User: What surface does this minibinder cover on its target, the acetolactate synthase small subunit from Eubacteriales?

Target: MQKHILSVMVQNNAGVLARVASLFGRRGFNIESLTVSATTNPSISRMSIIVTGDEATLEQIIKQLSKLEEALWVEQLWEDDSYCRELVFVKVLAETGDVRDSIRDVAEVYNANIVESNHNSIIVELTEVPSRIDAFLGVIANFEVVEMCRSGVTAMMK

Starting binder: DDDFDDVVYRFATFAEDEYKQSLADNPDSDDLFSDPVTYKLEYDGYDFSFTIIGGNLTLRIKKQ

Structure prediction before any mutation:
């Protein structure tokens, strides 16, 4: 099933998130992520939406999104024409020097940041394209992961 | 299904309210790495979740 990237500029009215999300739920789509982020106008938010589904159903969703009063702009983004990034925090048990050294080596390979290091755990932060985040998490799974928090994609046309 | 649509609506409303509260609690955007918050719900064969991290809200609704 193909992934699609949508960018929706919305007015920050109460209930706008629920109205947008409901369009996907009624269609049986997976919302892989819907990220709400600020713009330079405090009254306007950007929703970066990753969905999986067929092209015909996606076209219907775009049409319905465009009918929302709060939707100022609806745009499909293509990987070649856009930037997309995700943020992940991973807390890992690191009770031995050998484990800590291994985590530092992994972070260095991925250009990730160690944002917290205490006697029994390390928190690593990575901001990258989705596929690089997936690869990073695949390697970090070799350690004991205590917590993981992954944002959704934030995307913008080049 | 009206029941599923209601769950989607209420979950997204809760996410929006928590996001607005989070922004109010951290009015200075300098603390973009304050503690992340995640809520999860399973309903009708779907996994619902939202995360507030780095000043952003991310909503997910995925079939199991």
């Amino acid at each position: 099933m193909q992934k699609h990237i949508l960018s929706v500029m919305v007015q920050n009215n109460a209930g706008v998130l629920a109205r947008v999300a409901s369009l996907f739920g009624r269609r049986g789509f997976n919302i892989e992520s819907l990220t709400v982020s600020a713009t330079t106008n405090p009254s306007i938010s950007r929703m970066s939406i990753i969905v999986t589904g067929d092209e015909a159903t996606l076209e219907q969703i775009i049409k319905q999104l465009s009918k929302l009063e709060e939707a100022l702009w609806v745009e499909q983004l293509w990987e070649d024409d856009s930037y997309c990034r995700e943020l992940v925090f991973v807390k890992v048990l690191a009770e031995t020097g050998d484990v800590r050294d291994s985590i530092r080596d992994v972070a260095e390979v991925y250009n990730a940041n160690i944002v917290e290091s205490n006697h029994n755990s390390i928190i690593v932060e990575l901001t990258e394209v989705p596929s690089r985040i997936d690869a990073f998490l695949g390697v970090i799974a070799n350690f004991e992961v205590v917590e993981m928090c992954r944002s959704g994609v934030t995307a913008m046309m080049k | 299904d009206d029941d599923f649509d209601d769950v989607v609506y209420r979950f997204a409303t809760f996410a929006e309210d928590e996001y607005k509260q989070s922004l109010a609690d951290n009015p200075d955007s300098d603390d973009l790495f304050s503690d992340p918050v995640t809520y999860k719900l399973e309903y009708d064969g779907y996994d619902f979740s939202f995360t507030i991290i780095g000043g952003n809200l991310t909503l997910r609704i995925k079939k199991q």

Expert: It covers an exposed strand edge, the helix beside it and part of a sheet face. The binder's third strand pairs with target I31, L34 and V36, its first helix lies along target L17 to R26, and its second strand and a loop reach toward target F89 and C149. All structures and outcomes here are computed, with none measured. Each mutant is compared with the parent, the best design so far.

User: Would you expect F33Y with P36T to help the binder engage the target?

Expert: Yes, it should help, and this mutant becomes the parent. In the binder's loop, F33 only grazes target F89, whereas Y33 rests against target F89 and I123. T36 keeps proline's contact with target C149. Fuller aromatic packing may explain the gain, though neither change is tested alone.

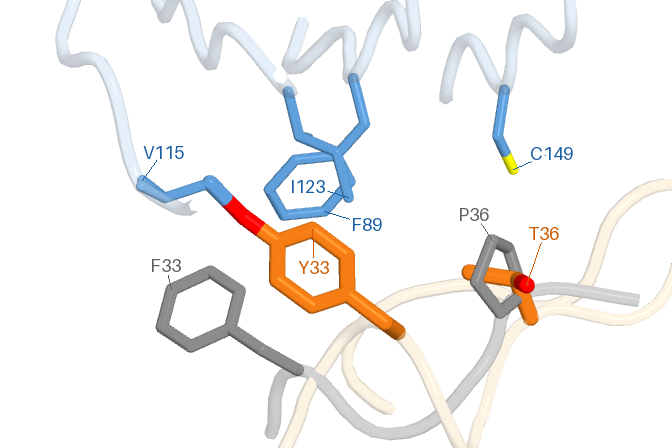
F33Y and P36T near target F89, I123 and C149, with the old binder laid onto the new pose, old side chains gray, new ones orange and target residues blue. Each close-up shows one of several predicted models, with close polar atoms joined by dashes; the discussion ignores those that don't recur across predictions.

User: Does Y9W with E16H strengthen the binder's hold?

Expert: No, predicted binding stays roughly where it is, so the parent stands. On the binder's helix, W9 keeps tyrosine's contact with target A18 and adds target R19. H16 still meets target L17 but loses glutamate's contact with target A14 and its hydrogen bond to the target G15 backbone. Gain and loss may cancel.

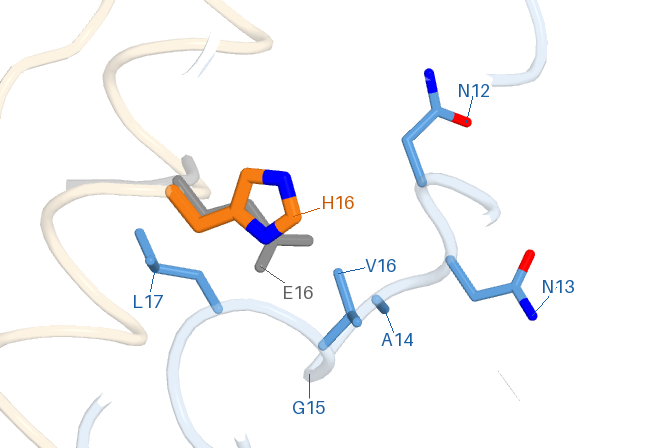
E16H beside target A14, G15 and L17.

User: Would you keep the T58M and L59M mutant or drop it?

Expert: Drop it; predicted binding suffers. In the third strand, T58 hydrogen-bonds to target T35 and the target G152 backbone. Methionine reaches target R150 but has no hydroxyl to make those bonds, which is the likely cost. M59 retains leucine's contact with target L17 and its backbone bond to target L34.

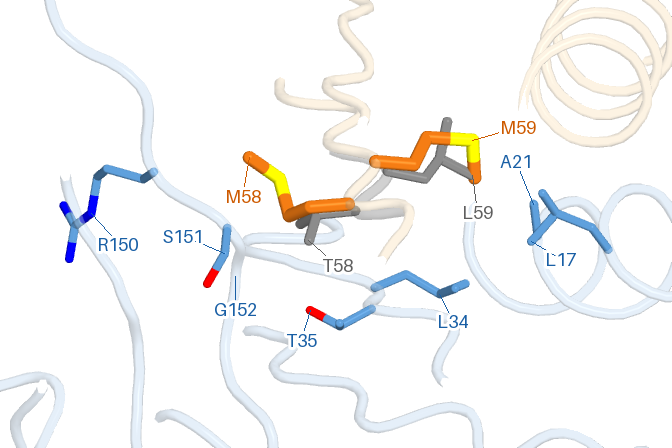
T58M and L59M among target L17, L34, T35 and G152.

User: Should L57M with L59T help engagement?

Expert: No, it should hinder it severely. The parent's leucines touch target V36 and L17, respectively, while their backbones pair with the target strand. The mutant has no reliably predicted pose. Small, polar threonine may be a poor substitute in this hydrophobic seam.

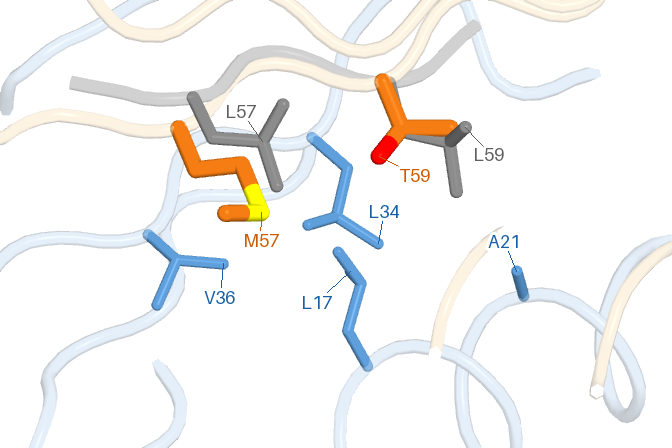
L57M and L59T near target L17, L34 and V36.

User: Does D5I with R60I tighten binding?

Expert: No, modelled binding gets weaker. On the helix, I5 gives up aspartate's salt bridge to target R26. On the third strand, I60 touches target S33 but loses arginine's hydrogen bonds to the backbones of target E32, R150 and S151. Either loss of polar pairing could matter.

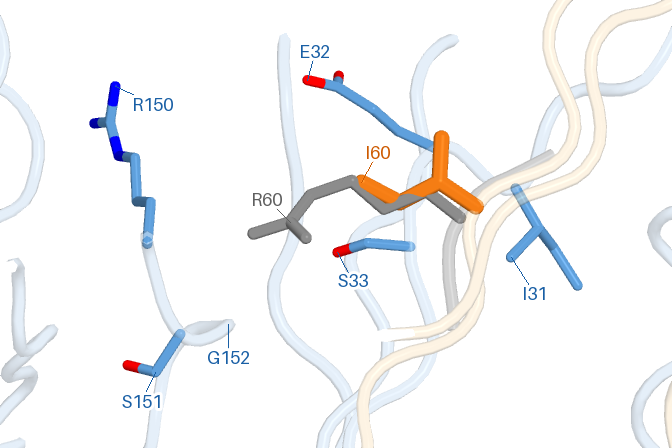
R60I beside target E32, S33, R150 and S151.

User: Would you keep or drop I53F with R60H?

Expert: Either way; predicted binding hardly shifts, and the parent stays. On the second strand, F53 keeps isoleucine's contacts with target L87, F89, C149 and S151, adding R150. H60 still bonds to the backbone of target E32, but no longer to target R150 or S151. Extra packing may offset the lost bonds.

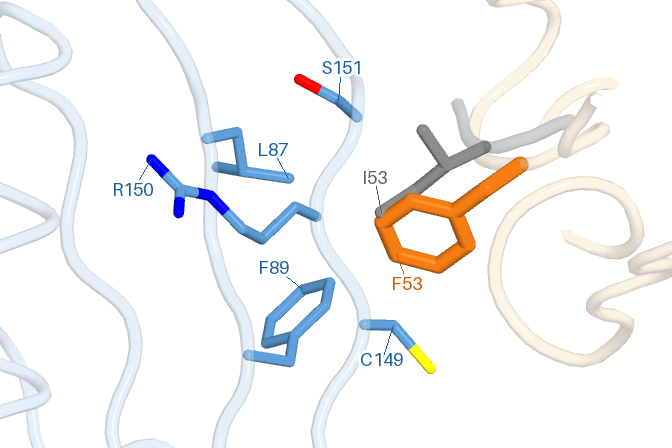
I53F against target L87, F89, C149 and R150.

User: Would you expect D5G with R60H to help?

Expert: No, it should hinder engagement. G5 loses the salt bridge to target R26, and H60 again keeps only its bond to target E32. Since R60H is tolerated alongside I53F, suspicion falls on glycine, which removes a charge and can also loosen a helix.

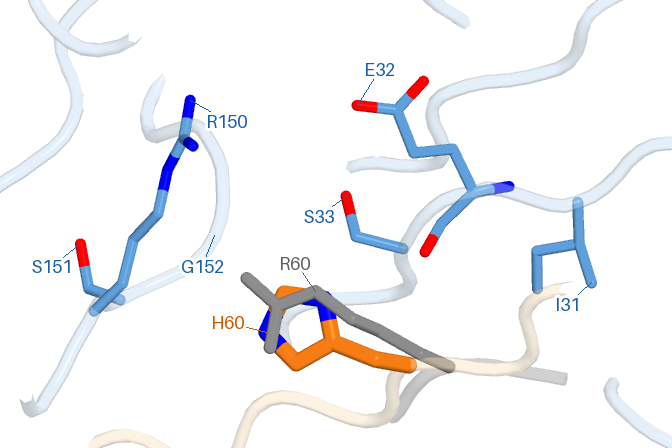
R60H near target E32, R150 and S151.

User: Does L59G with K62R strengthen the hold?

Expert: No, predicted binding gets far weaker, with no dependable pose. In the parent, L59 touches target L17, and K62 forms a salt bridge with target E32. Arginine preserves the charge, while glycine removes a hydrophobic side chain and favors strands poorly, making it the likelier cause.

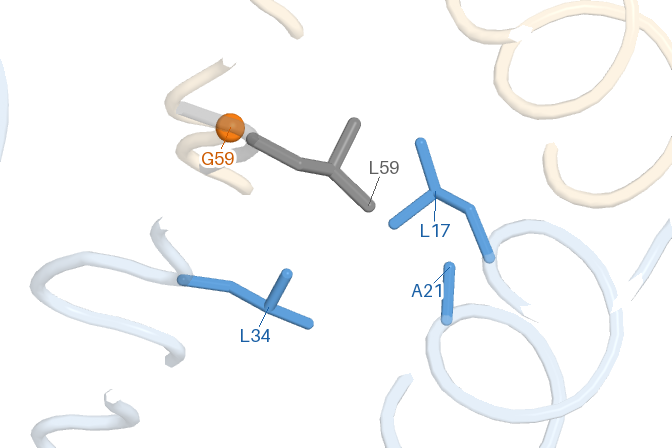
L59G beside target L17, A21 and L34.

User: Is F4S with A12E one to keep or drop?

Expert: Drop it; expected binding suffers badly, and the binder's placement becomes uncertain. On the parent's helix, F4 covers target G25, and A12 fits against target L17 and A18. Serine removes the aromatic cover, and glutamate may force a charge into a tight, nonpolar spot.

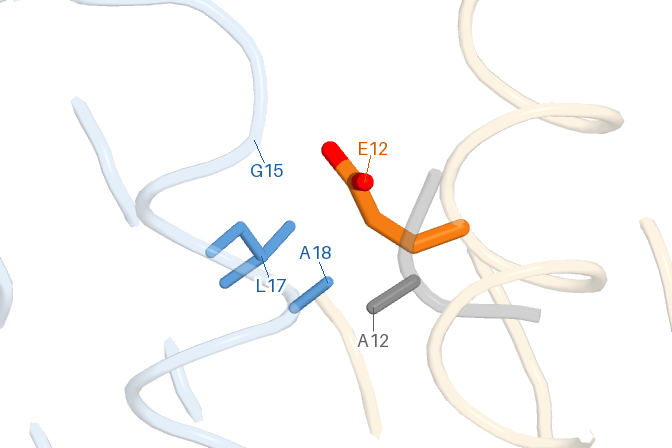
A12E facing target G15, L17 and A18.

User: Would E16M with K63I help the binder engage?

Expert: No, it should hinder engagement. M16 keeps target L17 but loses target A14 and the bond to target G15. At the third strand's end, I63 touches target N30 without the parent's backbone hydrogen bond. The tolerated mutant carrying E16H has similar losses at position 16, so those alone don't explain this result.

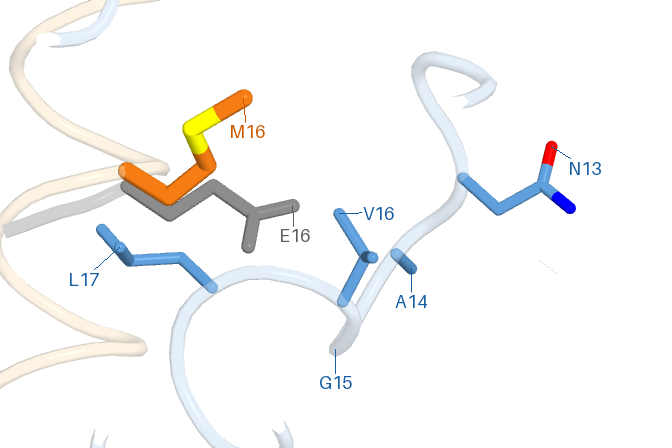
E16M near target A14, G15 and L17.

User: Does Y19K with L59H strengthen binding?

Expert: No, computed binding is much weaker, and no pose is trustworthy. The parent's Y19, on the helix, leans on target V36, while its L59 meets target L17. Both replacements bring more polar groups to hydrophobic partners, a plausible reason for the drop.

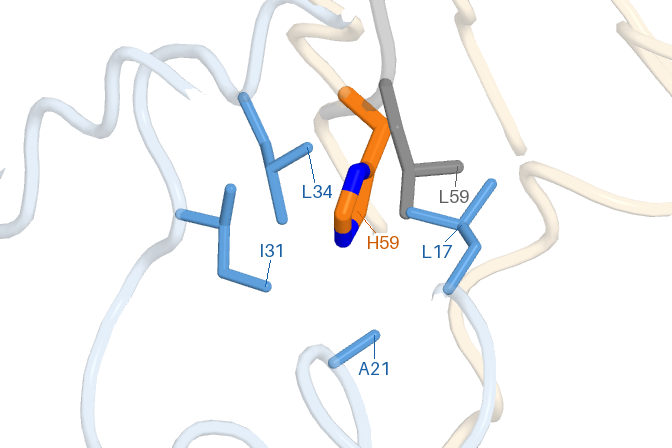
L59H near target L17, I31 and L34, with the mutant laid onto the parent's pose.

User: Would you keep or drop Y9S with A15L?

Expert: Drop it; predicted binding falls sharply, leaving the pose unresolved. On the parent's helix, Y9 lies against target A18, and A15 just brushes target L17. Serine may cover too little, or leucine may crowd the helix away.

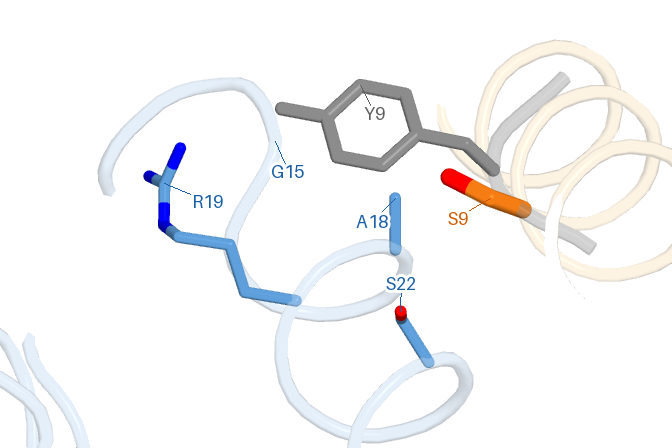
Y9S beside target A18, R19 and S22.

User: Would you expect Y19V with T51Y to help?

Expert: No, it should hinder engagement. On the second strand, Y51 settles against target C149, which threonine only skims. However, V19 loses tyrosine's contact with target V36, and binder N56 loses target S37. Valine may be too short to support this end of the interface.

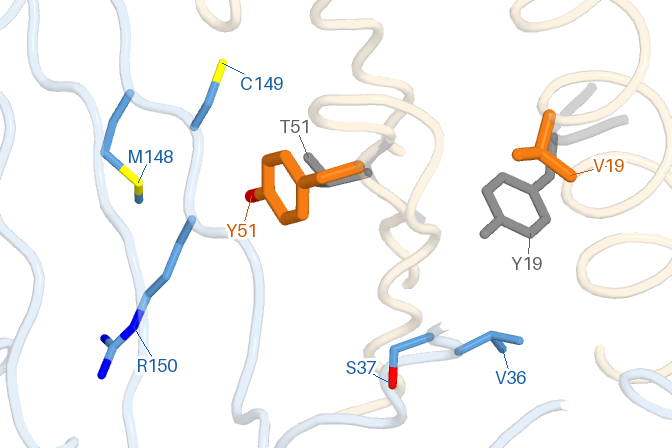
Y19V and T51Y with target V36, S37, C149 and R150.

User: Does Y9R with T13D strengthen the binder's hold?

Expert: Yes, it strengthens predicted binding, and this mutant becomes the parent. R9 touches target A18 as tyrosine does, while D13, like threonine, only grazes the target helix. Elsewhere, binder T36, T51 and N56 gain target F89, C149 and T35, respectively, while binder L32 and Y33 lose target F89 and I123. The local contacts don't explain the gain. R9 and D13 sit a helical turn apart and might steady the binder by pairing their charges.

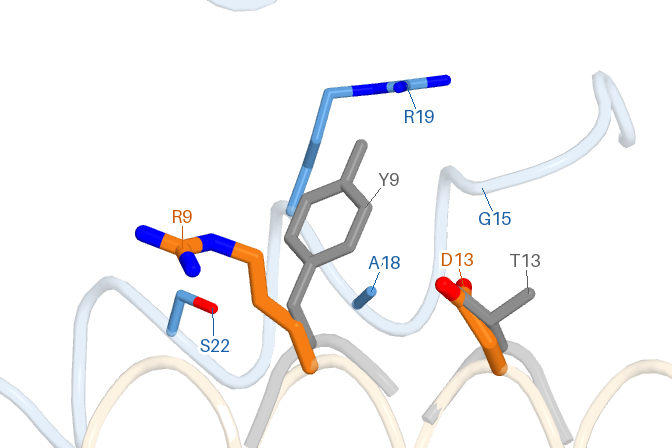
Y9R and T13D near target G15, A18 and R19.

User: Would you keep the N56H and L57Y mutant?

Expert: Drop it; modelled binding suffers greatly. In the third strand, H56 gains a hydrogen bond to target S37 but loses target T35. Y57 retains leucine's pairing with target V36 and adds target L17. Meanwhile, binder Y19 loses target V36, and binder E16 loses its bond to target V16, suggesting that the added bulk displaces the binder's helix.

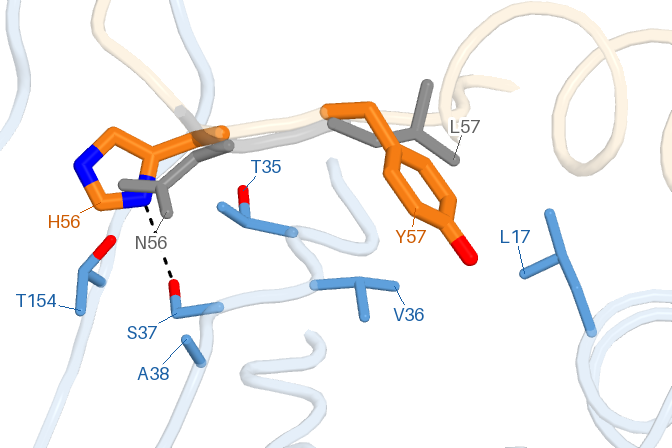
N56H and L57Y among target L17, T35, V36 and S37.

User: Should T58Q with K62E help engagement?

Expert: No, it should hinder it severely. Q58 trades threonine's bonds to target T35 and G152 for one to target S33. E62 replaces the salt bridge to target E32 with a like charge. Both probably contribute.

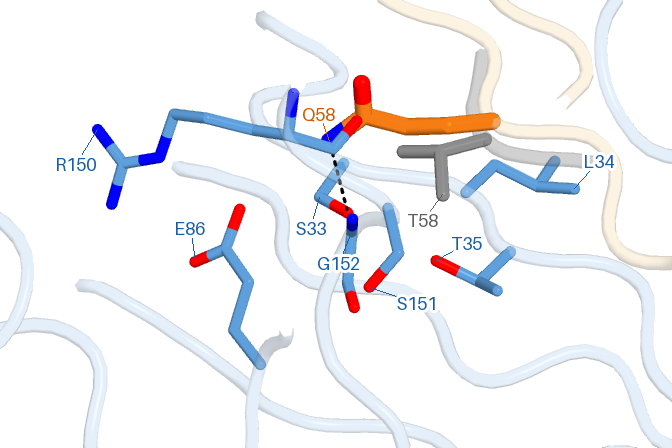
T58Q beside target S33, T35, S151 and G152.

User: Which design comes out best overall?

Expert: The one carrying Y9R, T13D, F33Y and P36T, which has a confidently modelled interface and is predicted to bind better than the start.

Final binder: DDDFDDVVRRFADFAEDEYKQSLADNPDSDDLYSDTVTYKLEYDGYDFSFTIIGGNLTLRIKKQ

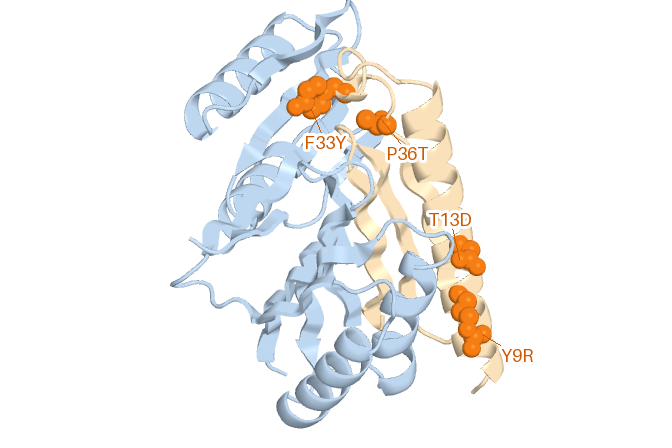
The whole final complex, with the target pale blue, the binder pale orange and side chains that differ from the start as orange spheres.

User: What does this target want from a binder?

Expert: The predictions favor a strand that pairs with the target's edge through binder L57, L59 and I61, with moderately sized hydrophobic side chains. Alternating with them, they favor a short hydroxyl at 58 for target T35 and G152, a hydrogen-bond donor at 60, and a positive charge at 62 for target E32.

On the binder's helix, they favor an acid at 5 for target R26, small residues at 12 and 15, aromatics at 4 and 19, and R9 together with D13. Over target L87, F89 and C149, they favor a hydrophobic residue at binder position 53, supported by Y33 and T36.

Because the changes come in pairs, each single-position preference is an inference. With that caution, the predictions argue against shrinking binder L59 or making it polar, adding bulk at 56 and 57, placing a charge at 12, or breaking the salt bridges to target R26 and E32.